# Mutating a nanobody against a Pseudomonas GAD-like domain protein

Target, a GAD-like domain protein from Pseudomonas: MRDEYLELFIDNMGEATSRREVPASSIDKYRGVLPDRLLAYWQQEGWAGYAGGRFWTVDPDEYTPLLREWIKRSELADIDDYHVIGRTGFGTFYLWGQRYHRKVTVSCADNWVLAMKGEVHTPNPDPDRSLGVFFAMAEPDDFDFEDIEENYLFERAVQRLGPLSESEMYGFVPALSAGGQARIENLQKLDVNVHLMILHQLSHG

Starting nanobody, numbered sequentially along the chain: EVQLVESGGGVVQPGGSLRLSCVASRIIVIGAPRAWYRQTPGNQRDWLATIYSNDIAYYADSVKGRFTVSRDNAKNTVYLQMNSLRPEDTALYYCRDRATGYWGQGTLVTVSS

Predicted complex (target, then binder):
């Protein structure tokens, strides 16, 4: 039942450590909007956490309205309608455009947006393959966060603060956008939605 | 694929100044942190400074007060202003994009009388 892309993802990232069943209504809502391969993964695996909570597949409804506020500050808002399809334990989000089927990445913690300039306004000829490649190429370090000395934080965060639930993230207090430093002693385990609202207010106010 | 290009290196006398530039192409990047490093022959790259999206920058002790990082988001460019240059600042200077992890090819700074 798992395809070759999902099998490689599991080989690299391990089995899900936390799962939530995806309602049929959510799958129906996103048919024709997100790649069929992603919807198949939702049916097979649920919305789930991987690699100890480094990466999560998520309900787009939970995050998309707020994450579009980061997109609005860029030309991307005039190009496509983006939906959140995944997140890291540190508040990096992966968004998928419904028109052209191109990925955009947003770091709420670092307050940046990343997209491939030559791709975002051109139709993707094979969205299912592109979605599959994203999963197949994924490795745990891709979803980590570097401290100010460029050392990875995730294992230290788990050791200091405990593992993440699906509603939690590791966030810096004070926030990086407010002058905080990316250091282990400044990390807290926080409710993801509450912290994102704070980050939004700091970056947009 | 991200392409980072450093420029502005050259030969300058001790006490002089140079401004380096780091331009990113092929990506739409708004606010990603960008860092400066330098490397002398036979040594590891030394971190110098990082600028974040809110234009707050952090500096290594060796360059605090002499070097300043700034950003022009419209040009997708980060600058390193180097003042009061010393012979030990002679190095190949690199920028790194923190969103992608990619490095530029470097620009040579020589401080020599």
């Amino acid at each position: 039942m798992r395809d070759e892309y999902l099998e490689l993802f599991i080989d690299n990232m391990g089995e899900a450590t936390s799962r939530r069943e995806v309602p049929a209504s959510s799958i129906d809502k996103y048919r024709g909007v997100l790649p069929d391969r992603l919807l198949a993964y939702w049916q097979q695996e649920g919305w789930a956490g991987y690699a100890g909570g480094r990466f999560w597949t998520v309900d787009p409804d939970e995050y998309t309205p707020l994450l579009r506020e980061w997109i609005k500050r860029s030309e991307l808002a005039d190009i496509d309608d983006y939906h959140v399809i995944g997140r890291t334990g540190f508040g990096t989000f992966y968004l998928w455009g419904q028109r052209y089927h191109r990925k955009v990445t947003v770091s709420c913690a670092d307050n940046w947006v990343l997209a491939m300039k030559g791709e975002v306004h051109t139709p993707n000829p094979d969205p299912d393959r592109s979605l599959g490649v994203f999963f197949a190429m994924a490795e745990p370090d891709d979803f980590d966060f570097e401290d100010i000395e460029e050392n990875y934080l995730f294992e230290r965060a788990v050791q200091r603060l405990g593992p993440l639930s699906e509603s939690e993230m590791y966030g810096f207090v004070p926030a990086l956008s407010a002058g905080g430093q990316a250091r282990i002693e400044n990390l807290q385990k926080l409710d993801v939605n509450v912290h994102l609202m704070i980050l939004h207010q700091l970056s947009h106010g | 694929e991200v392409q980072l290009v450093e420029s502005g290196g050259g030969v300058v006398q001790p006490g002089g100044s140079l401004r380096l530039s780091c331009v990113a192409s092929r990506i739409i990047v708004i606010g990603a942190p960008r860092a400066w490093y330098r490397q002398t022959p036979g040594n590891q790259r030394d971190w110098l400074a990082t600028i974040y999206s809110n234009d707050i920058a952090y500096y290594a002790d060796s360059v605090k007060g002499r070097f300043t990082v700034s950003r022009d988001n419209a040009k997708n460019t980060v600058y390193l202003q180097m003042n009061s240059l010393r012979p030990e600042d002679t190095a190949l200077y690199y920028c790194r994009d923190r969103a992608t992890g990619y490095w530029g090819q470097g620009t040579l700074v020589t401080v020599s009388s």

Every structure and binding outcome here is computed, not measured.

## Y52F/Y58W

Y52F/Y58W leaves computed binding about level, so the starting design remains the running best. Binder position 52 in CDR2 only grazes target D110, whether tyrosine or phenylalanine. W58 rests against target I148 and Q181 as the tyrosine did, but drops its hydrogen bond to the G179 backbone, which is apparently dispensable.

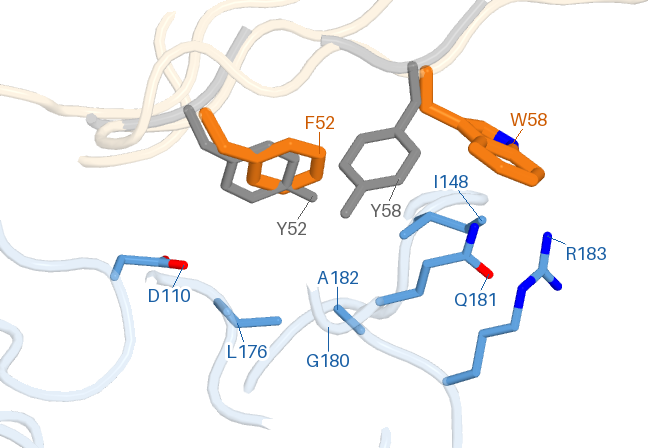
Y52F/Y58W near target D110, I148 and Q181, with old side chains gray, new ones orange and target residues blue. Dashes in these pictures mark polar contacts in a single prediction; a bond that most other predictions lack is treated as absent in the text.

## I27Y/I28G/N54T

I27Y/I28G/N54T ranks worse and is dropped. The mutant cannot be placed reliably, so only the old contacts are informative. In CDR1, I27 lay against target L114 and M116, and I28 against E75, L76 and K117, while CDR2's N54 hydrogen-bonded to the target backbone at L176 and S177. Glycine removes a hydrophobic side chain and loosens the loop, a plausible but unproven cause.

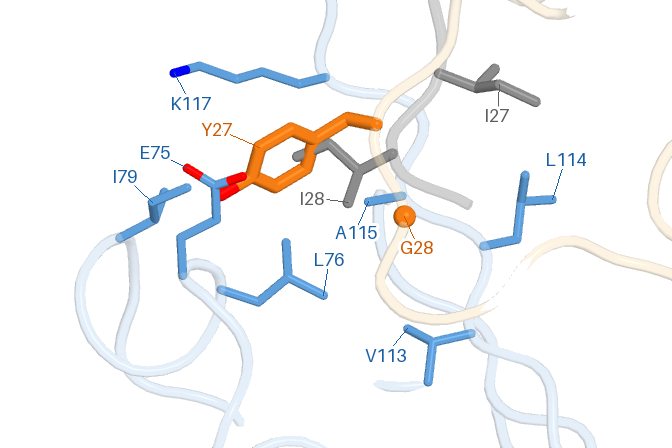
I27Y and I28G with target E75, L76, L114 and K117.

## I30T/G101K

With I30T/G101K, computed binding goes up, and this becomes the running best. T30 gives up isoleucine's contact with target S74, keeps the backbone pairing with V113 and adds a hydrogen bond to that residue's backbone, as its hydroxyl allows. In CDR3, K101 brings a positive charge to the fringe of target D141 and D142, where glycine made no lasting contact. Binder W47, T50 and R98 also pick up target E150. Either mutation could be responsible.

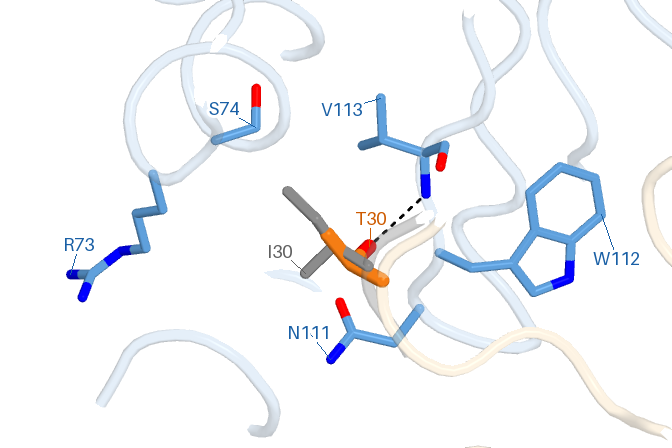
I30T beside target S74, W112 and V113.

## T30I/S53N

The predicted effect of T30I/S53N is negative, and neither mutation is kept. Restoring isoleucine recovers the contact with target S74 but sacrifices the extra bond to V113. Binder position 53 switches its hydrogen bond from the backbone of target D110 to that of N111, and binder R98 stops leaning on E150. The result fits a preference for threonine at 30, without isolating it.

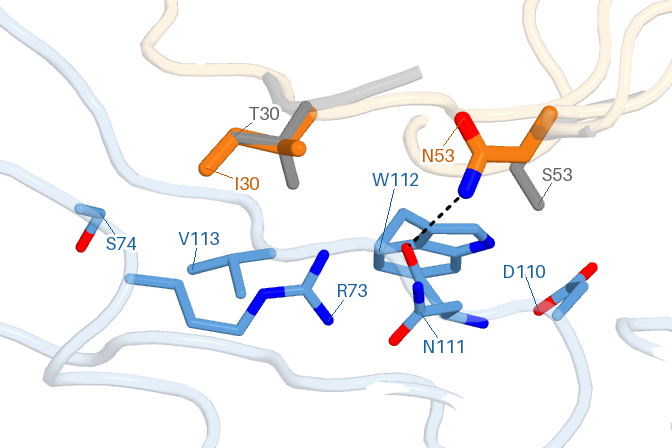
T30I/S53N near target S74, D110, N111 and V113.

## P33V/Y52L/N54D

P33V/Y52L/N54D is predicted to be damaging and is set aside. V33 retains proline's contact with target D110 and reaches W112, but binder A32 loses W112 and T30 loses its extra bond to V113. L52 stays peripheral, and D54 forfeits the hydrogen bond to the target L176 backbone. Unlike asparagine, aspartate has no side-chain donor for a backbone carbonyl, which may contribute.

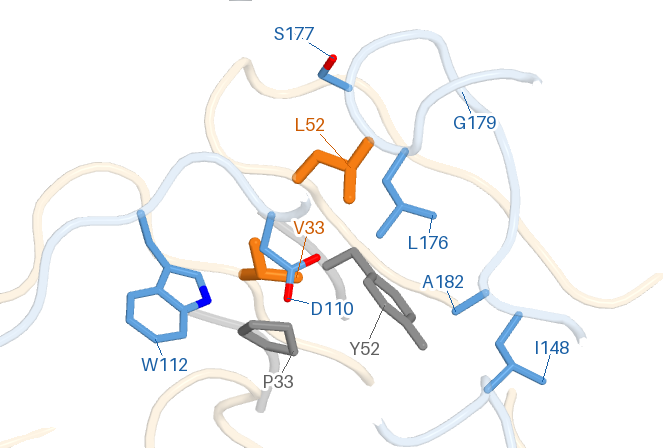
P33V and Y52L with target D110, W112 and L176.

## I28V/I56L/R96T

Computed binding goes down for I28V/I56L/R96T, leaving the running best unchanged. V28 still sits against target E75 and K117, even adding L76 and A115, and L56 only skims the surface, as isoleucine did. The clearest loss is in CDR3, where R96 formed a salt bridge with target E146 and threonine makes no persistent contact. This acidic loop probably favors a long, positive side chain.

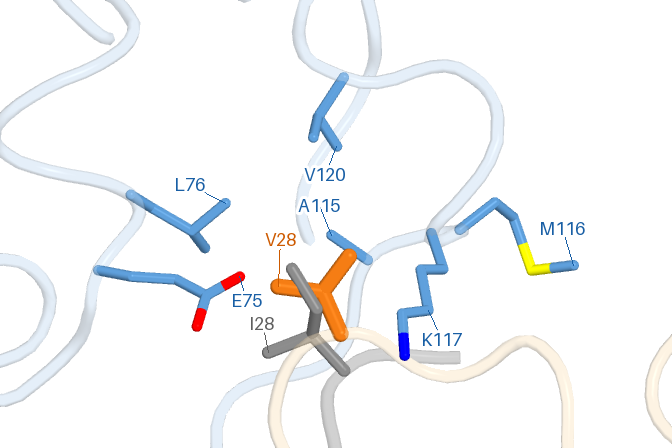
I28V among target E75, L76, A115 and K117.

## Y52E/Y58R

Y52E/Y58R is predicted to be tolerated, with no gain, and is not carried forward. E52 loses tyrosine's faint contacts, while R58 keeps target I148 but lets go of Q181. Elsewhere, binder T30 loses its extra bond to V113, and R98 gains a salt bridge with D110. Neither mutated position seems to require an aromatic ring in this design.

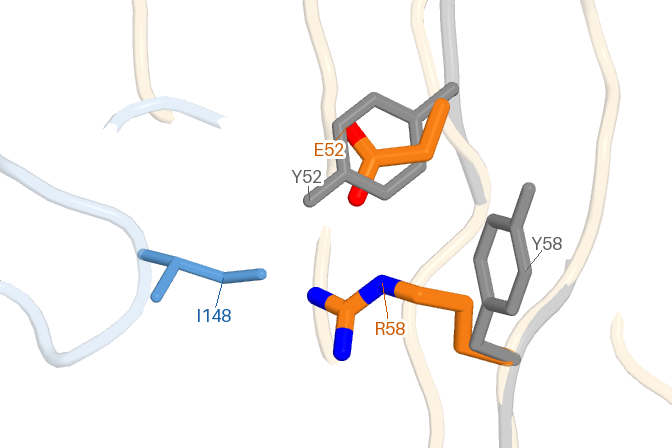
Y52E/Y58R near target I148, with the old binder laid onto the new pose.

## I28F/S53F/A99L

I28F/S53F/A99L ranks far worse and is discarded. F28 trades contact with target K117 for L76, A115 and V120. F53 replaces serine's hydrogen bond to the D110 backbone with packing against R73 and N111, and L99 adds L114 to alanine's W112 contact. Binder V2 loses target M116, and W47 and T50 lose E150. Three larger side chains may crowd the interface, but the contacts do not explain so large a drop.

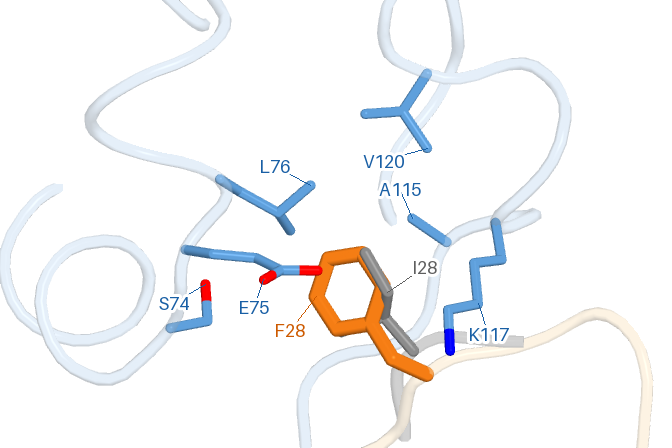
I28F with target E75, L76, K117 and V120.

## I28Y/S53N/R98S

I28Y/S53N/R98S is predicted to be advantageous and takes over as the running best. Y28 hydrogen-bonds to target E75 and spreads across L76, A115, K117 and V120, suiting a patch that mixes hydrophobic and charged groups. N53 again bonds to the N111 backbone. S98 surrenders arginine's salt bridges with E146 and E150 but hydrogen-bonds to E150, and binder T50 shifts to the I148 backbone.

Tyrosine is a tempting explanation, although nothing isolates it. The presence of N53 here also makes T30I the likelier cause of the earlier T30I/S53N decline.

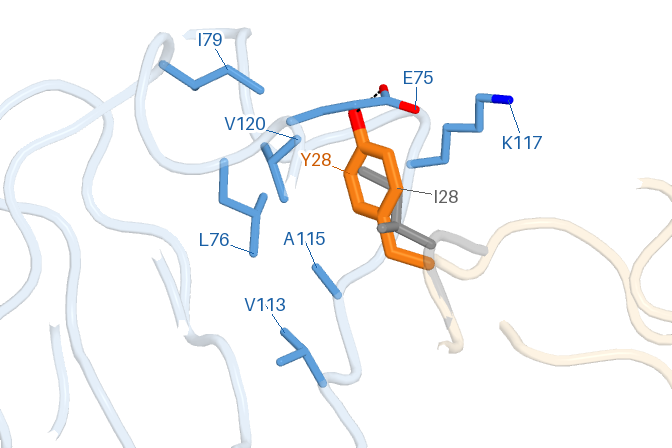
I28Y among target E75, L76, A115, K117 and V120.

## R26E/N53F

Computed binding holds steady with R26E/N53F, and the running best stays. Binder residue 26 pairs with target K117 through the backbone, which survives the charge reversal. F53 exchanges the hydrogen bond to N111 for packing against D110, N111, L176 and S177. Phenylalanine can evidently fit here, so it probably does not account alone for the I28F/S53F/A99L result.

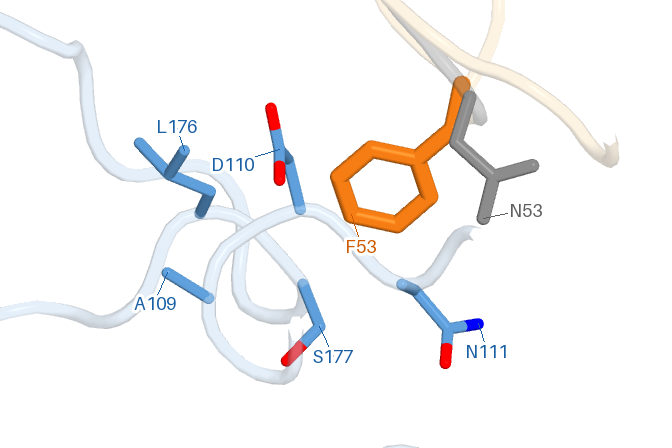
N53F near target D110, N111, L176 and S177.

## P33E/I56H

P33E/I56H sends computed binding sharply down and is dropped. No dependable complex emerges. Binder I56 had only brushed target G179, whereas P33 sat against D110. Glutamate there would probably face like charges and also remove proline's restraint on CDR1, making it the more likely cause.

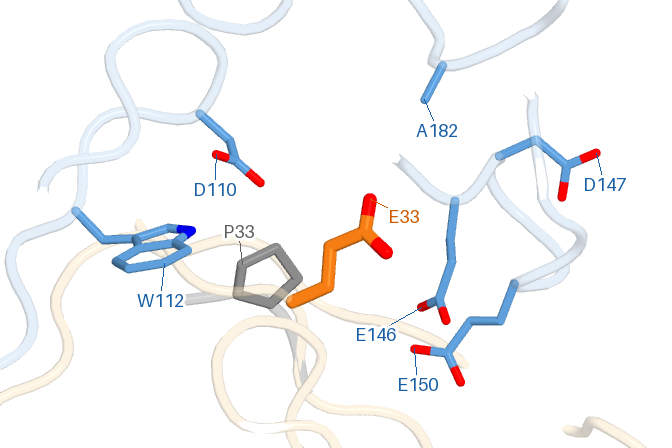
P33E near target D110, W112 and E150, with the mutant laid onto the earlier design's pose.

## Y28Q/T50F/N53D

The predicted effect of Y28Q/T50F/N53D is strongly negative, so the running best stands. The binder's placement becomes uncertain. The mutations remove Y28's ring from the target's E75/L76 patch, T50's hydroxyl from beside the I148 backbone, and N53's amide from beside N111. Any of these could matter, as could the new negative charge near target D110.

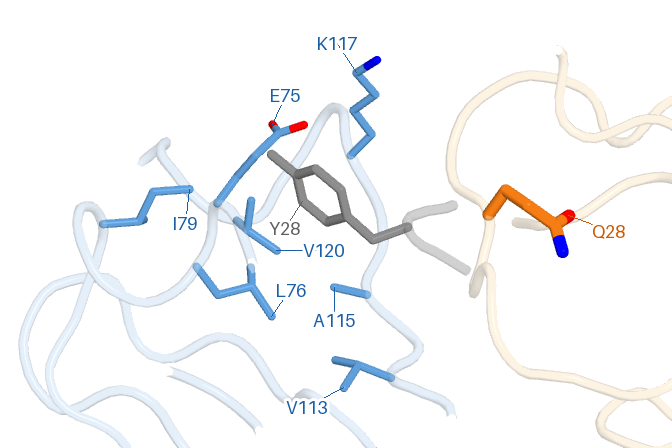
Y28Q near target E75, L76 and K117, with the mutant laid onto the earlier design's pose.

## Y28F/P33Y/Y58P

Y28F/P33Y/Y58P ranks much worse and is not retained. Its modelled position is too uncertain to show new contacts. Phenylalanine lacks the hydroxyl that Y28 offered target E75, tyrosine is far bulkier than the proline against D110, and P58 could distort the binder strand facing I148 and Q181. These effects cannot be separated.

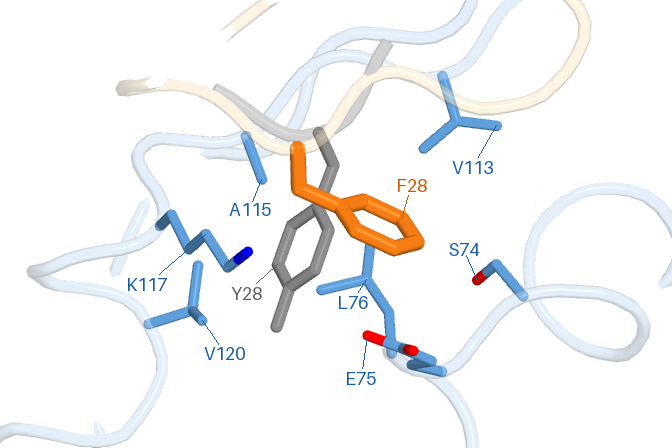
Y28F with target E75, L76, K117 and V120.

## V29I/D55G/I56N

For V29I/D55G/I56N, computed binding goes up, giving a new running best. V29 made only glancing contact with target V113 and L114. I29 nestles among E75, L76, V113 and K117 and pairs with the V113 backbone. CDR1 appears to rearrange, since Y28 now lies against L114 while keeping its backbone bond to A115.

Binder G55 and N56 make no sustained target contact, and N54 loses its bond to L176. The hydrophobic fit of I29 is the most direct explanation, though the CDR2 mutations could help indirectly.

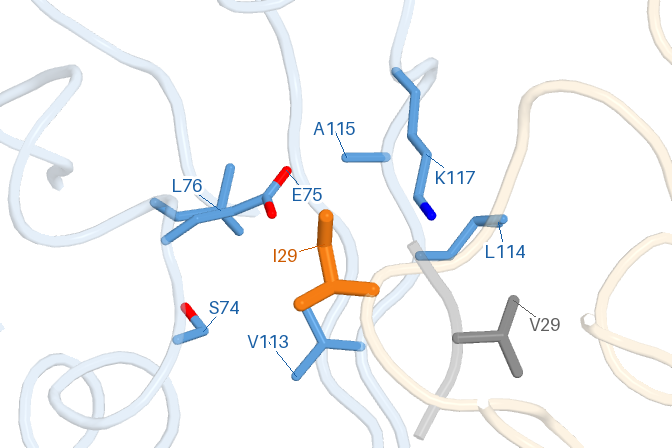
V29I among target E75, L76, V113 and K117.

## T50S/Y52K/S98I

T50S/Y52K/S98I is predicted to be severely damaging and is discarded. S50 loses threonine's hydrogen bond to the target I148 backbone. K52 abandons I148, which Y52 now contacts in the running best, and I98 cannot replace serine's hydrogen bond to E150. Binder A35, W47 and Y58 shed contacts too. The common thread seems to be a looser hold on the target's acidic loop.

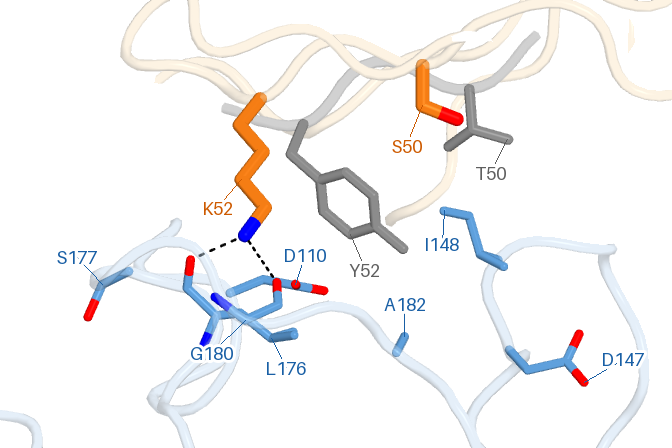
T50S and Y52K near target D147, I148 and L176.

## T30E/P33S

Computed binding falls steeply with T30E/P33S, and both mutations are dropped. E30 touches target S74 and keeps the backbone pairing with V113, but loses threonine's additional bond. S33 retains only a trace of proline's D110 contact. The binder shifts, separating its V2 from target M116, R26 from K117 and A35 from E150. Together, T30 and P33 may help hold CDR1 in place.

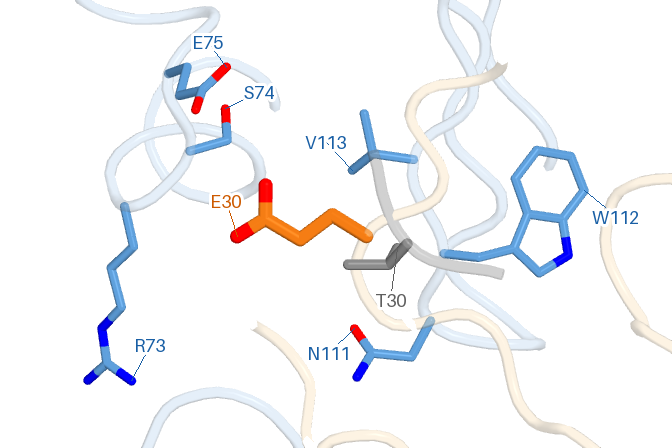
T30E beside target S74, E75 and V113.

## I29T/R96Y/K101P

I29T/R96Y/K101P ranks far below the running best and is not kept. The prediction settles on no trustworthy arrangement. Threonine is smaller and more polar than the I29 lodged against target L76 and V113. The other mutations remove the charges behind R96's salt bridges with E146 and E150 and the one K101 now makes with E146. Both parts of the interface probably suffer.

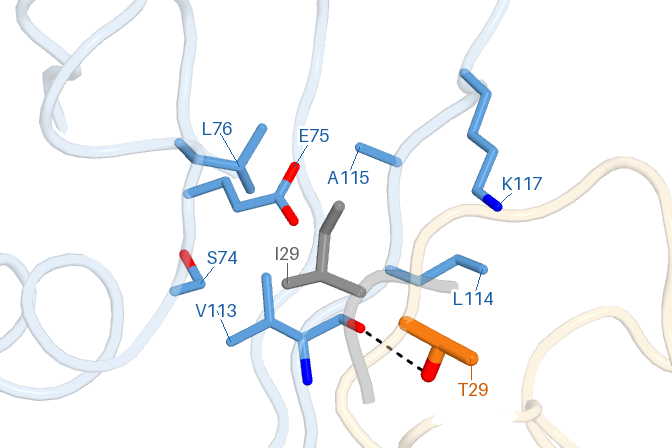
I29T with target E75, L76, V113 and K117.

## What the predictions favor

The overall best design carries I28Y/V29I/I30T/S53N/D55G/I56N/R98S/G101K. It ranks far better than the start in computed binding, with a moderately confident interface.

Final sequence: EVQLVESGGGVVQPGGSLRLSCVASRIYITGAPRAWYRQTPGNQRDWLATIYNNGNAYYADSVKGRFTVSRDNAKNTVYLQMNSLRPEDTALYYCRDSATKYWGQGTLVTVSS

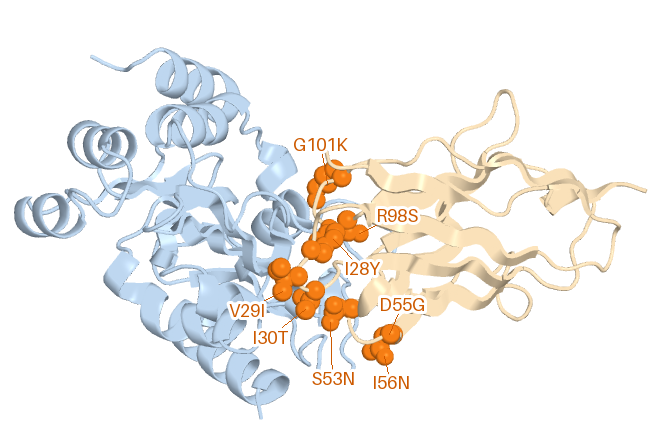
The whole final complex, target pale blue and binder pale orange, with side chains that differ from the start as orange spheres.

The predictions favor a CDR1 that pairs its backbone with target V113, A115 and K117. Around that pairing, they favor hydrophobic side chains at binder 27 and 29, tyrosine at 28, threonine at 30 and proline at 33, with A32, A99 and T100 covering target W112 and L114.

The target's E146–E150 loop appears to want positive charges at binder 96 and 101, hydroxyls at 37 and 98 for E150, and threonine at 50 for the I148 backbone. Positions 26, 53 and 58 accept quite different side chains, as did 52 before it settled against I148.

Avoid replacing P33, losing R96, shrinking residue 28 or stripping the hydroxyls from 30 and 50. Each occurred only in mutants with poorer predicted binding, though always alongside other mutations, so the combinations are better supported than any single substitution.